The target is MraZ, a transcriptional regulator from Alphaproteobacteria. Its binding site combines a largely nonpolar helical surface with neighbouring loops that carry both acidic and basic side chains. The binder is a 69-residue minibinder that meets this site with two helices. Nothing here has been assayed: all structures and effects on binding are computed predictions.

Target sequence: MALFLSTYVNKVDKKGRVSVPAPFRTSLGHVTGGGPVELIVFRSLQANALDACSIDFLEQLSLALDNPDMPEDLRDTIETTVFGGSVRLQIDPEGRIIIPEPYLEFAGIGESISFVGRRKTFQLWDPAAFAAHEAQSRDVARANNISLSTVLARTSALARGAS

Starting binder sequence: SRQADEEDELFLELFALYVSLIHQAPADGILTPEQAQAKLDEVERALESNARKSAARKAREAAERGEPQ

In silico complex, binder last:
């Protein structure tokens, strides 16, 4: 499974061409098995940003959608927006991709992109928009007393869940 | 197995996303509060069902490893 950490900022040219950070290219390369390195890009469901992942991640997502307990509304949403709304991008020999204009417009991306690791996937953001989002996330965590220990305790309770 | 545990984790992440979308939907005019609550009740039932299936799978895998009684 690929792992995506850290945030990197790269410039975008007029054609929508941008370098993918070397650590992210390495993570993507580990899942291709020696074939051409590519990534999948789609619009985020929760923000004006783009999500990016490997084809292997989409395959895992597809298996999760087959779970009989998956709500029909959620399955349809993911199939429409993630699978139906995605584009497959090739990383060229110089480590660059070309992002189609509709995706850049959706994300409000101008002259630079923040590449943001999200563990199993990464995101592409306008840098100022990401900075604002990050600040807001910290404020929400403080306001709600969210910590790693609190989240882990709640998740364990839900897993035991039952009667 | 590691693969099955990763699929369970992704399933739960998708439910977290769904809950977030349901909570926002009344403010966006997409759902009434009553409709949002009905969907949250559905989520809870689905999580309970998935948790039971995950626990049963893990118990079966432990037995296959020959762990003592």
């Amino acid at each position: 499974m690929a792992l995506f950490l850290s945030t990197y900022v790269n410039k975008v040219d007029k054609k929508g061409r941008v370098s993918v950070p070397a650590p992210f290219r390495t993570s993507l390369g580990h899942v291709t098995g020696g074939g051409p390195v590519e990534l999948i890009v789609f619009r985020s469901l929760q923000a004006n940003a783009l999500d990016a992942c490997s084809i292997d991640f989409l395959e895992q997502l597809s298996l999760a959608l087959d779970n009989p307990d998956m709500p029909e509304d959620l399955r349809d949403t993911i199939e429409t927006t993630v699978f139906g709304g995605s584009v497959r991008l090739q990383i060229d020999p110089e480590g660059r991709i070309i992002i189609p204009e509709p995706y850049l417009e959706f994300a409000g991306i101008g002259e630079s992109i923040s590449f943001v690791g999200r563990r199993k996937t990464f995101q592409l953001w306008d840098p100022a928009a990401f900075a604002a989002h990050e600040a807001q996330s910290r404020d929400v965590a403080r306001a709600n007393n969210i910590s790693l220990s609190t989240v882990l305790a709640r998740t364990s309770a839900l897993a035991r869940g039952a009667s | 197995s590691r693969q099955a545990d990763e699929e369970d984790e992704l399933f739960l992440e998708l439910f977290a996303l769904y809950v977030s979308l349901i909570h926002q939907a009344p403010a966006d005019g997409i759902l009434t509060p009553e409709q949002a609550q009905a969907k949250l009740d559905e989520v809870e039932r689905a999580l309970e069902s998935n948790a039971r299936k995950s626990a049963a799978r893990k118990a079966r895998e432990a037995a296959e490893r020959g762990e003592p009684q």

The binder's first helix lies across target residues L61, A64, L74 and I78 and reaches the basic pair R119 and K120. Its second helix faces the target loop around D69. Each design adds mutations to the best design so far, initially the starting binder, and is compared with it.

## Design 1: K53E

Should the binder carry K53E, its affinity for MraZ is predicted to fall. K53, in the second helix, forms a salt bridge with target D69, whereas glutamate shares the aspartate's charge and finds no lasting partner. Binder L10 also loses contact with target L61 and A64.

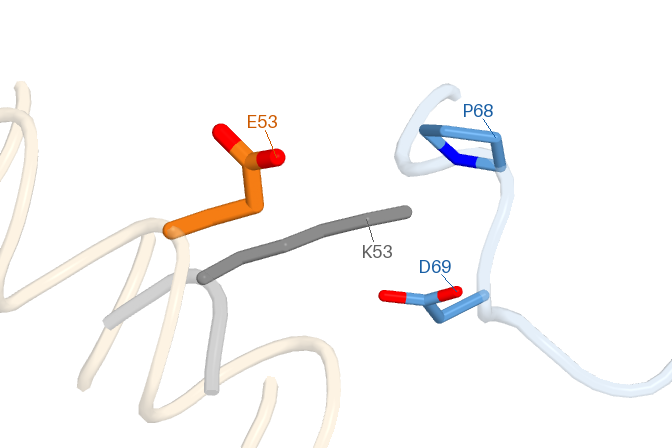
K53E beside target P68 and D69, with the old side chain in gray, the new one in orange and target residues in blue. Each close-up shows one of several predicted models, with close polar atoms joined by dashes; the discussion ignores those that don't recur across predictions.

## Design 2: F11W/S49N

Carrying F11W/S49N, the modelled complex appears less stable than the starting one. Tryptophan in the first helix keeps the contacts of F11 with target N67, D69 and M70. In the second helix, asparagine touches target D69 without the hydrogen bond that serine makes, and binder N50 loses its backbone hydrogen bond to that residue. These losses may explain the result, but neither mutation is tested alone.

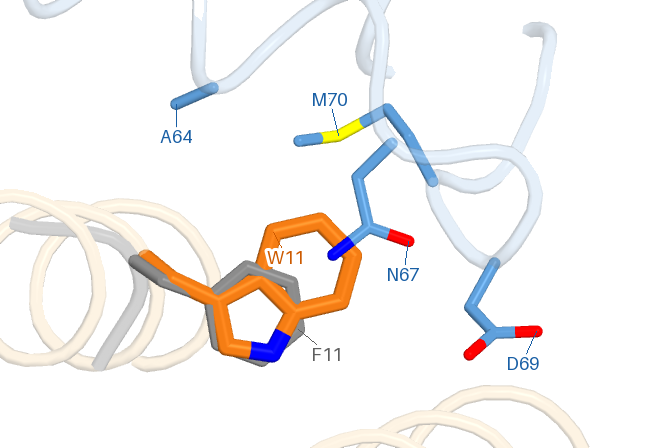
F11W with target A64, N67, D69 and M70.

## Design 3: L10K

Predicted binding after L10K is reduced. L10, in the first helix, nestles among target F57, Q60, L61 and A64, a mostly nonpolar setting that probably suits a charge poorly. The mutant cannot be placed reliably on the target, so its contacts are unknown.

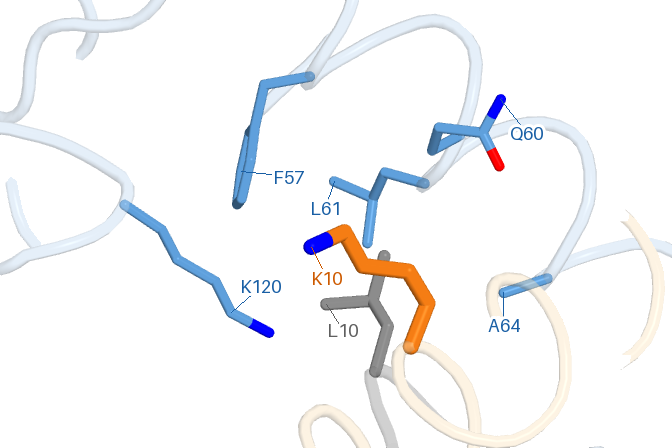
L10K with target F57, Q60, L61, A64 and K120.

## Design 4: E9W/Y18M

The computed verdict on E9W/Y18M is greatly reduced binding. In the starting first helix, E9 forms salt bridges with target R119 and K120, while Y18 lies against target P71, D73 and L74. Replacing both leaves no trustworthy binding geometry, and the loss cannot be assigned to either mutation.

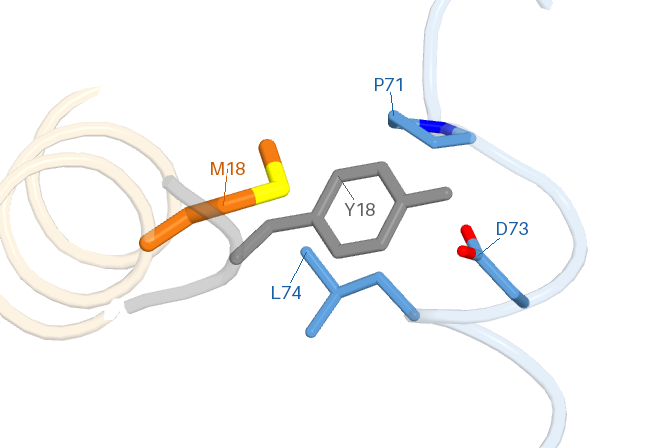
Y18M with target P71, D73 and L74.

## Design 5: E7L

With E7L, the binder's predicted hold on MraZ tightens. Glutamate at this first-helix position rests against target L63, and leucine keeps that contact while also reaching target Q60. A nonpolar side chain is plausibly a better neighbour for the target's leucine than a carboxylate is. E7L is carried forward.

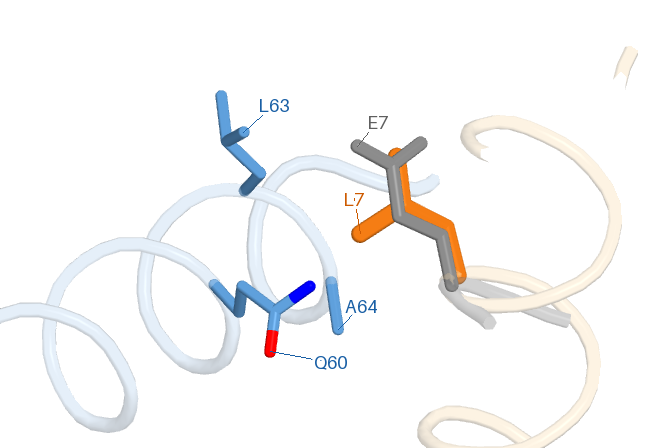
E7L with target Q60, L63 and A64.

## Design 6: E6W/E9Y

Should the binder also carry E6W/E9Y in its first helix, its affinity is expected to drop. E6 has no stable partner, whereas W6 touches target M1, F57, Q60 and K120 and hydrogen-bonds to Q60. However, Y9 trades the salt bridges to target R119 and K120 for a hydrogen bond to R119, and binder E13 loses its bridge to K120. The lost charge pairing may outweigh the added packing.

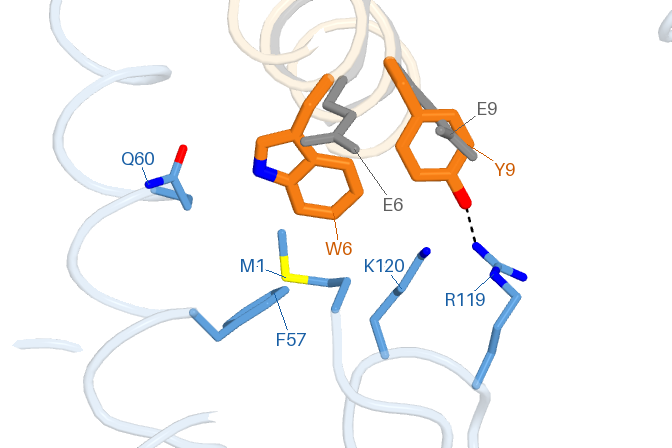
E6W/E9Y with target M1, F57, Q60, R119 and K120.

## Design 7: L21Y

Carrying L21Y, the modelled complex appears less stable than that of the best design so far. L21, further along the first helix, leans on target L45. Tyrosine makes no persistent contact, suggesting that its rigid ring fits this spot poorly.

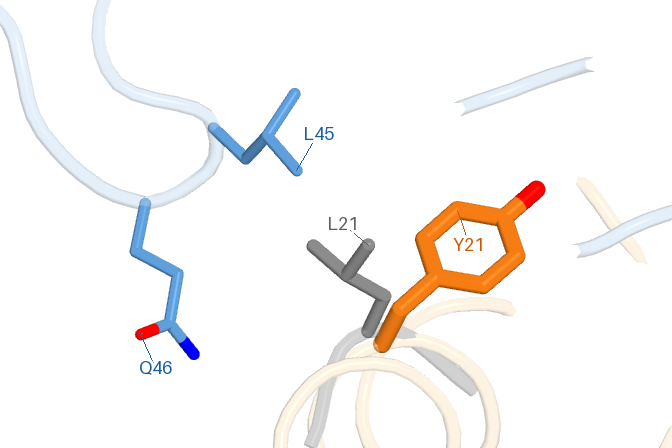
L21Y with target L45 and Q46.

## Design 8: A46S

Predicted binding after A46S is essentially unchanged. A46, in the second helix, only grazes target D69, while serine hydrogen-bonds to that residue's backbone. The new bond may merely repay the cost of taking the hydroxyl out of water. The mutation is not kept.

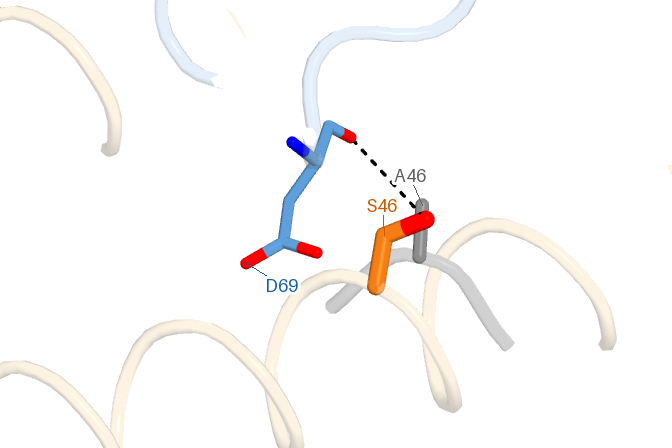
A46S with target D69.

## Design 9: F15K

The computed verdict on F15K is reduced binding. F15, in the first helix, covers target M70 and P71. Lysine retains the proline contact and hydrogen-bonds to the backbone of target D69, but no longer meets M70. The bond apparently does not compensate for putting a charge beside nonpolar residues.

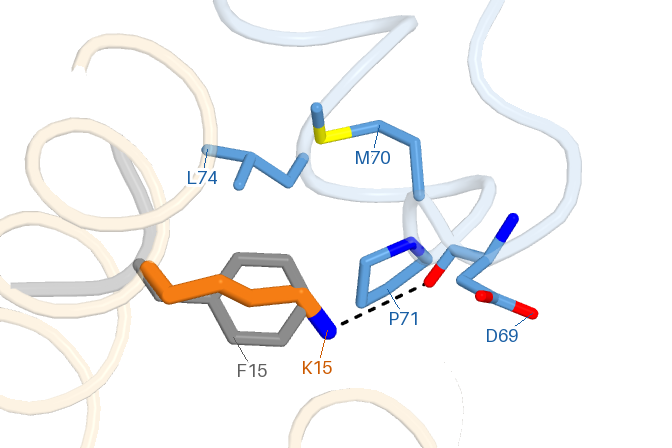
F15K with target D69, M70, P71 and L74.

## Design 10: R2E/L21V

With R2E/L21V, the binder's hold is predicted to loosen. Position 2, at the start of the first helix, has no steady partner with either residue, while the shorter valine at position 21 loses target L45. That loss echoes L21Y and is a plausible cause, although an effect of the charge reversal cannot be excluded.

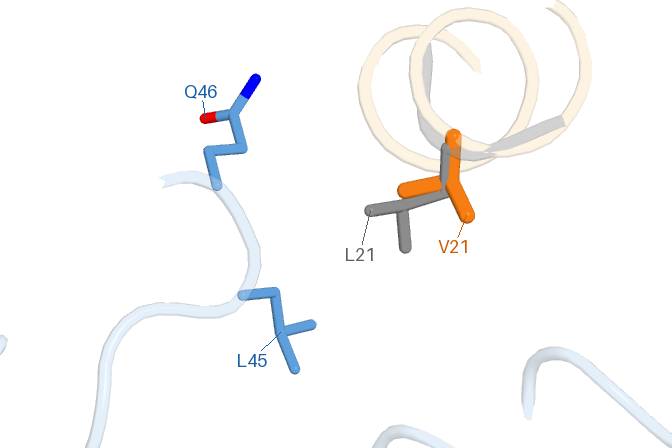
L21V with target L45 and Q46.

## Design 11: A46S/S49D

Should the binder carry A46S/S49D, its predicted affinity falls. S46 here only brushes target D69, as alanine does, while S49D replaces a hydrogen bond to that residue with a nearby negative charge. Since A46S alone is about neutral, repulsion between the aspartates is the likely explanation.

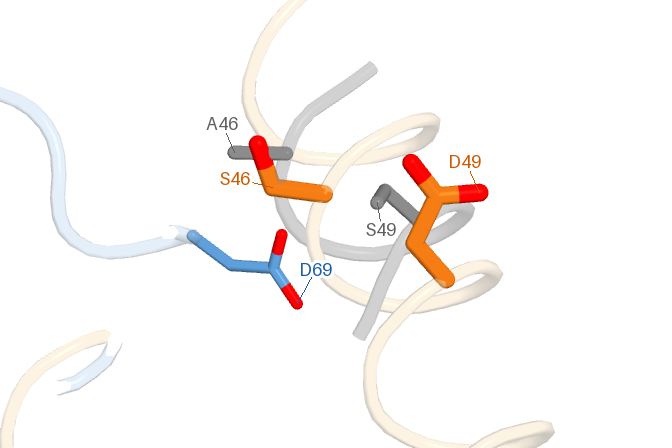
A46S/S49D with target D69.

## Design 12: L14Y

Carrying L14Y, the complex is computed to be less stable. L14, in the middle of the first helix, sits against target L61 and I78. Tyrosine keeps both and adds target F57, but binder S20 loses its hydrogen bond to target Q46. The larger ring may shift the helix or bring its hydroxyl into nonpolar surroundings.

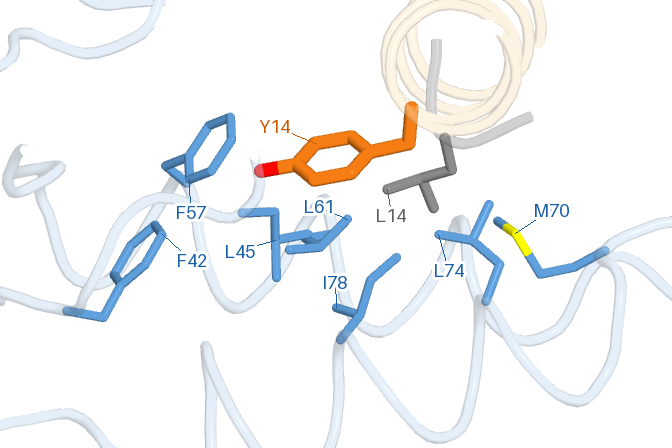
L14Y with target F42, L45, F57, L61, M70, L74 and I78.

## Design 13: N50L

Binding after N50L is expected to be weaker. N50, in the second helix, hydrogen-bonds to target N67 and lies against target D69, with which it shares a backbone hydrogen bond. Leucine is similar in size but lacks the amide, and retains only a glancing contact with D69. The position therefore seems to depend on polar bonding.

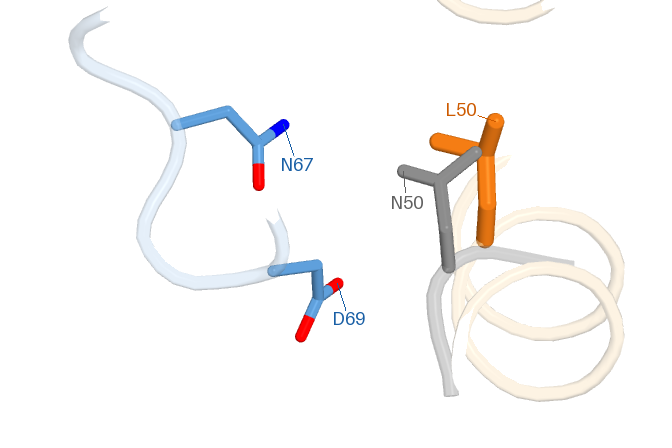
N50L with target N67 and D69.

## Design 14: L10G

The computed verdict on L10G is much weaker binding. Of the leucine's contacts with target F57, Q60, L61 and A64, only a faint one with A64 remains. Glycine probably leaves a cavity and may also destabilise the first helix. Together with L10K, this points to a need for nonpolar bulk.

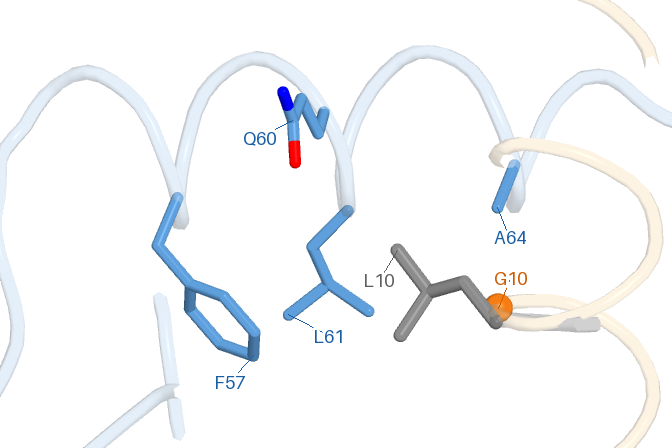
L10G with target F57, Q60, L61 and A64.

## Design 15: P26Q/A46N

With P26Q/A46N, the predicted hold on MraZ tightens. Where alanine scarcely reaches target D69, asparagine both rests against it and hydrogen-bonds to its backbone. A46S bonds to that backbone without benefit, so the added packing may matter. Binder position 26 has no stable target contact before or after, but removing proline could steady the end of the first helix. Neither mutation can be credited alone, and both are carried forward with E7L.

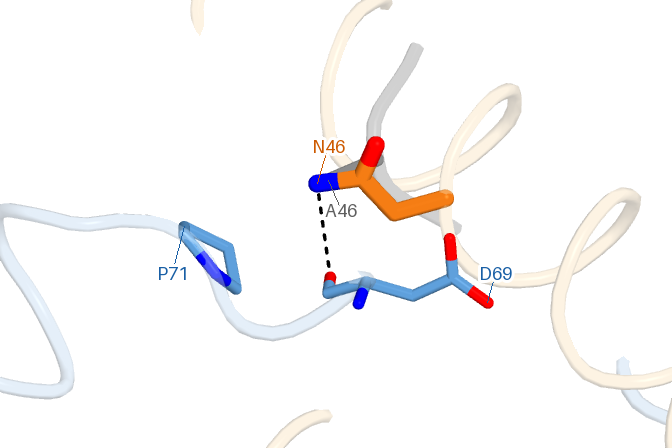
A46N with target D69 and P71.

## Design 16: F11Y

Should the binder add F11Y, its affinity is predicted to decline. Tyrosine preserves the contacts with target N67, D69 and M70 and gains a hydrogen bond to the D69 backbone, while binder N50 loses its packing against D69. The contacts do not clearly explain the result, although N50 is also disturbed in F11W/S49N, hinting that larger rings crowd this loop.

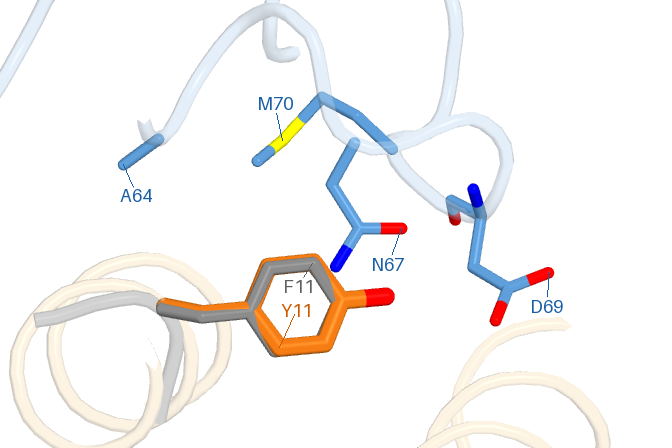
F11Y with target A64, N67, D69 and M70.

## Design 17: F15M

Carrying F15M, the modelled complex appears more stable than that of the best design so far. In this background F15 contacts only target P71, as does methionine. Elsewhere, binder L7 gains target A64 and binder L21 gains target L45, while binder E9 loses its salt bridge to target R119. A flexible, uncharged side chain may let the first helix settle more closely. F15M is kept.

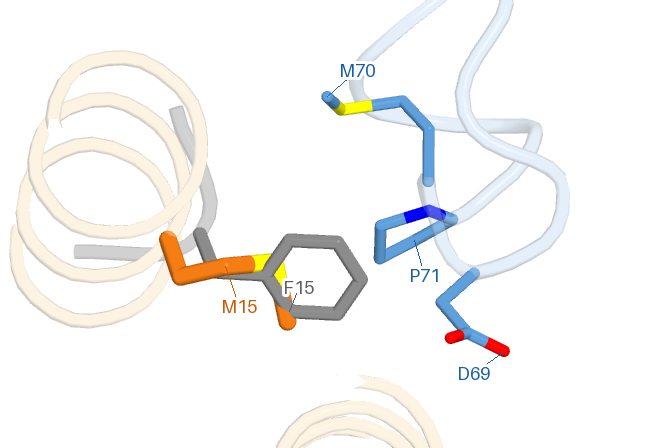
F15M with target D69, M70 and P71.

## What the predictions favor

The best design overall carries E7L/F15M/P26Q/A46N. It has a confidently modelled interface and is predicted to bind far better than the starting binder.

Final binder sequence: SRQADELDELFLELMALYVSLIHQAQADGILTPEQAQAKLDEVERNLESNARKSAARKAREAAERGEPQ

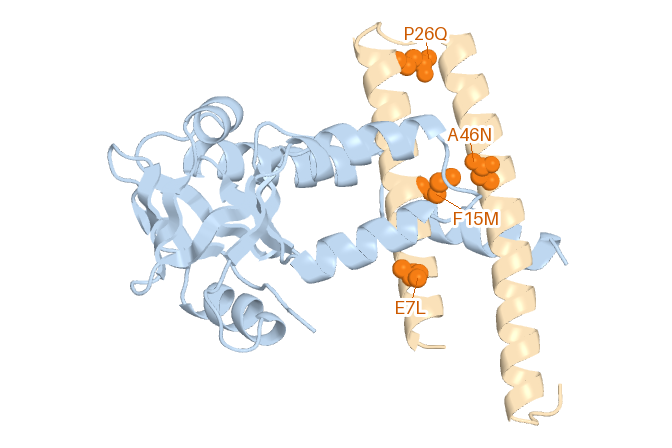
The whole final complex, with the target in pale blue, the binder in pale orange and side chains that differ from the start as orange spheres.

On the binder's first helix, the predictions favor a nonpolar face of well-matched size: leucines at positions 7, 10 and 14 against the target's helical surface, leucine at 21 against target L45, and phenylalanine at 11 and methionine at 15 against the loop from target N67 to P71. Binder E13, L17, Y18 and S20 complete this face, although none is varied alone. On the second helix, they favor hydrogen-bonding side chains and positive charge, with N46, S49, N50 and K53 surrounding target D69 and the untested K39 paired with target D73.

The predictions argue against acidic residues at binder positions 49 and 53, lysine at 10 or 15, glycine at 10, leucine at 50, and tyrosine at 11, 14 or 21. An extra contact or hydrogen bond is not enough in itself, and this site appears to reward a close nonpolar fit that leaves the polar network around target D69 intact.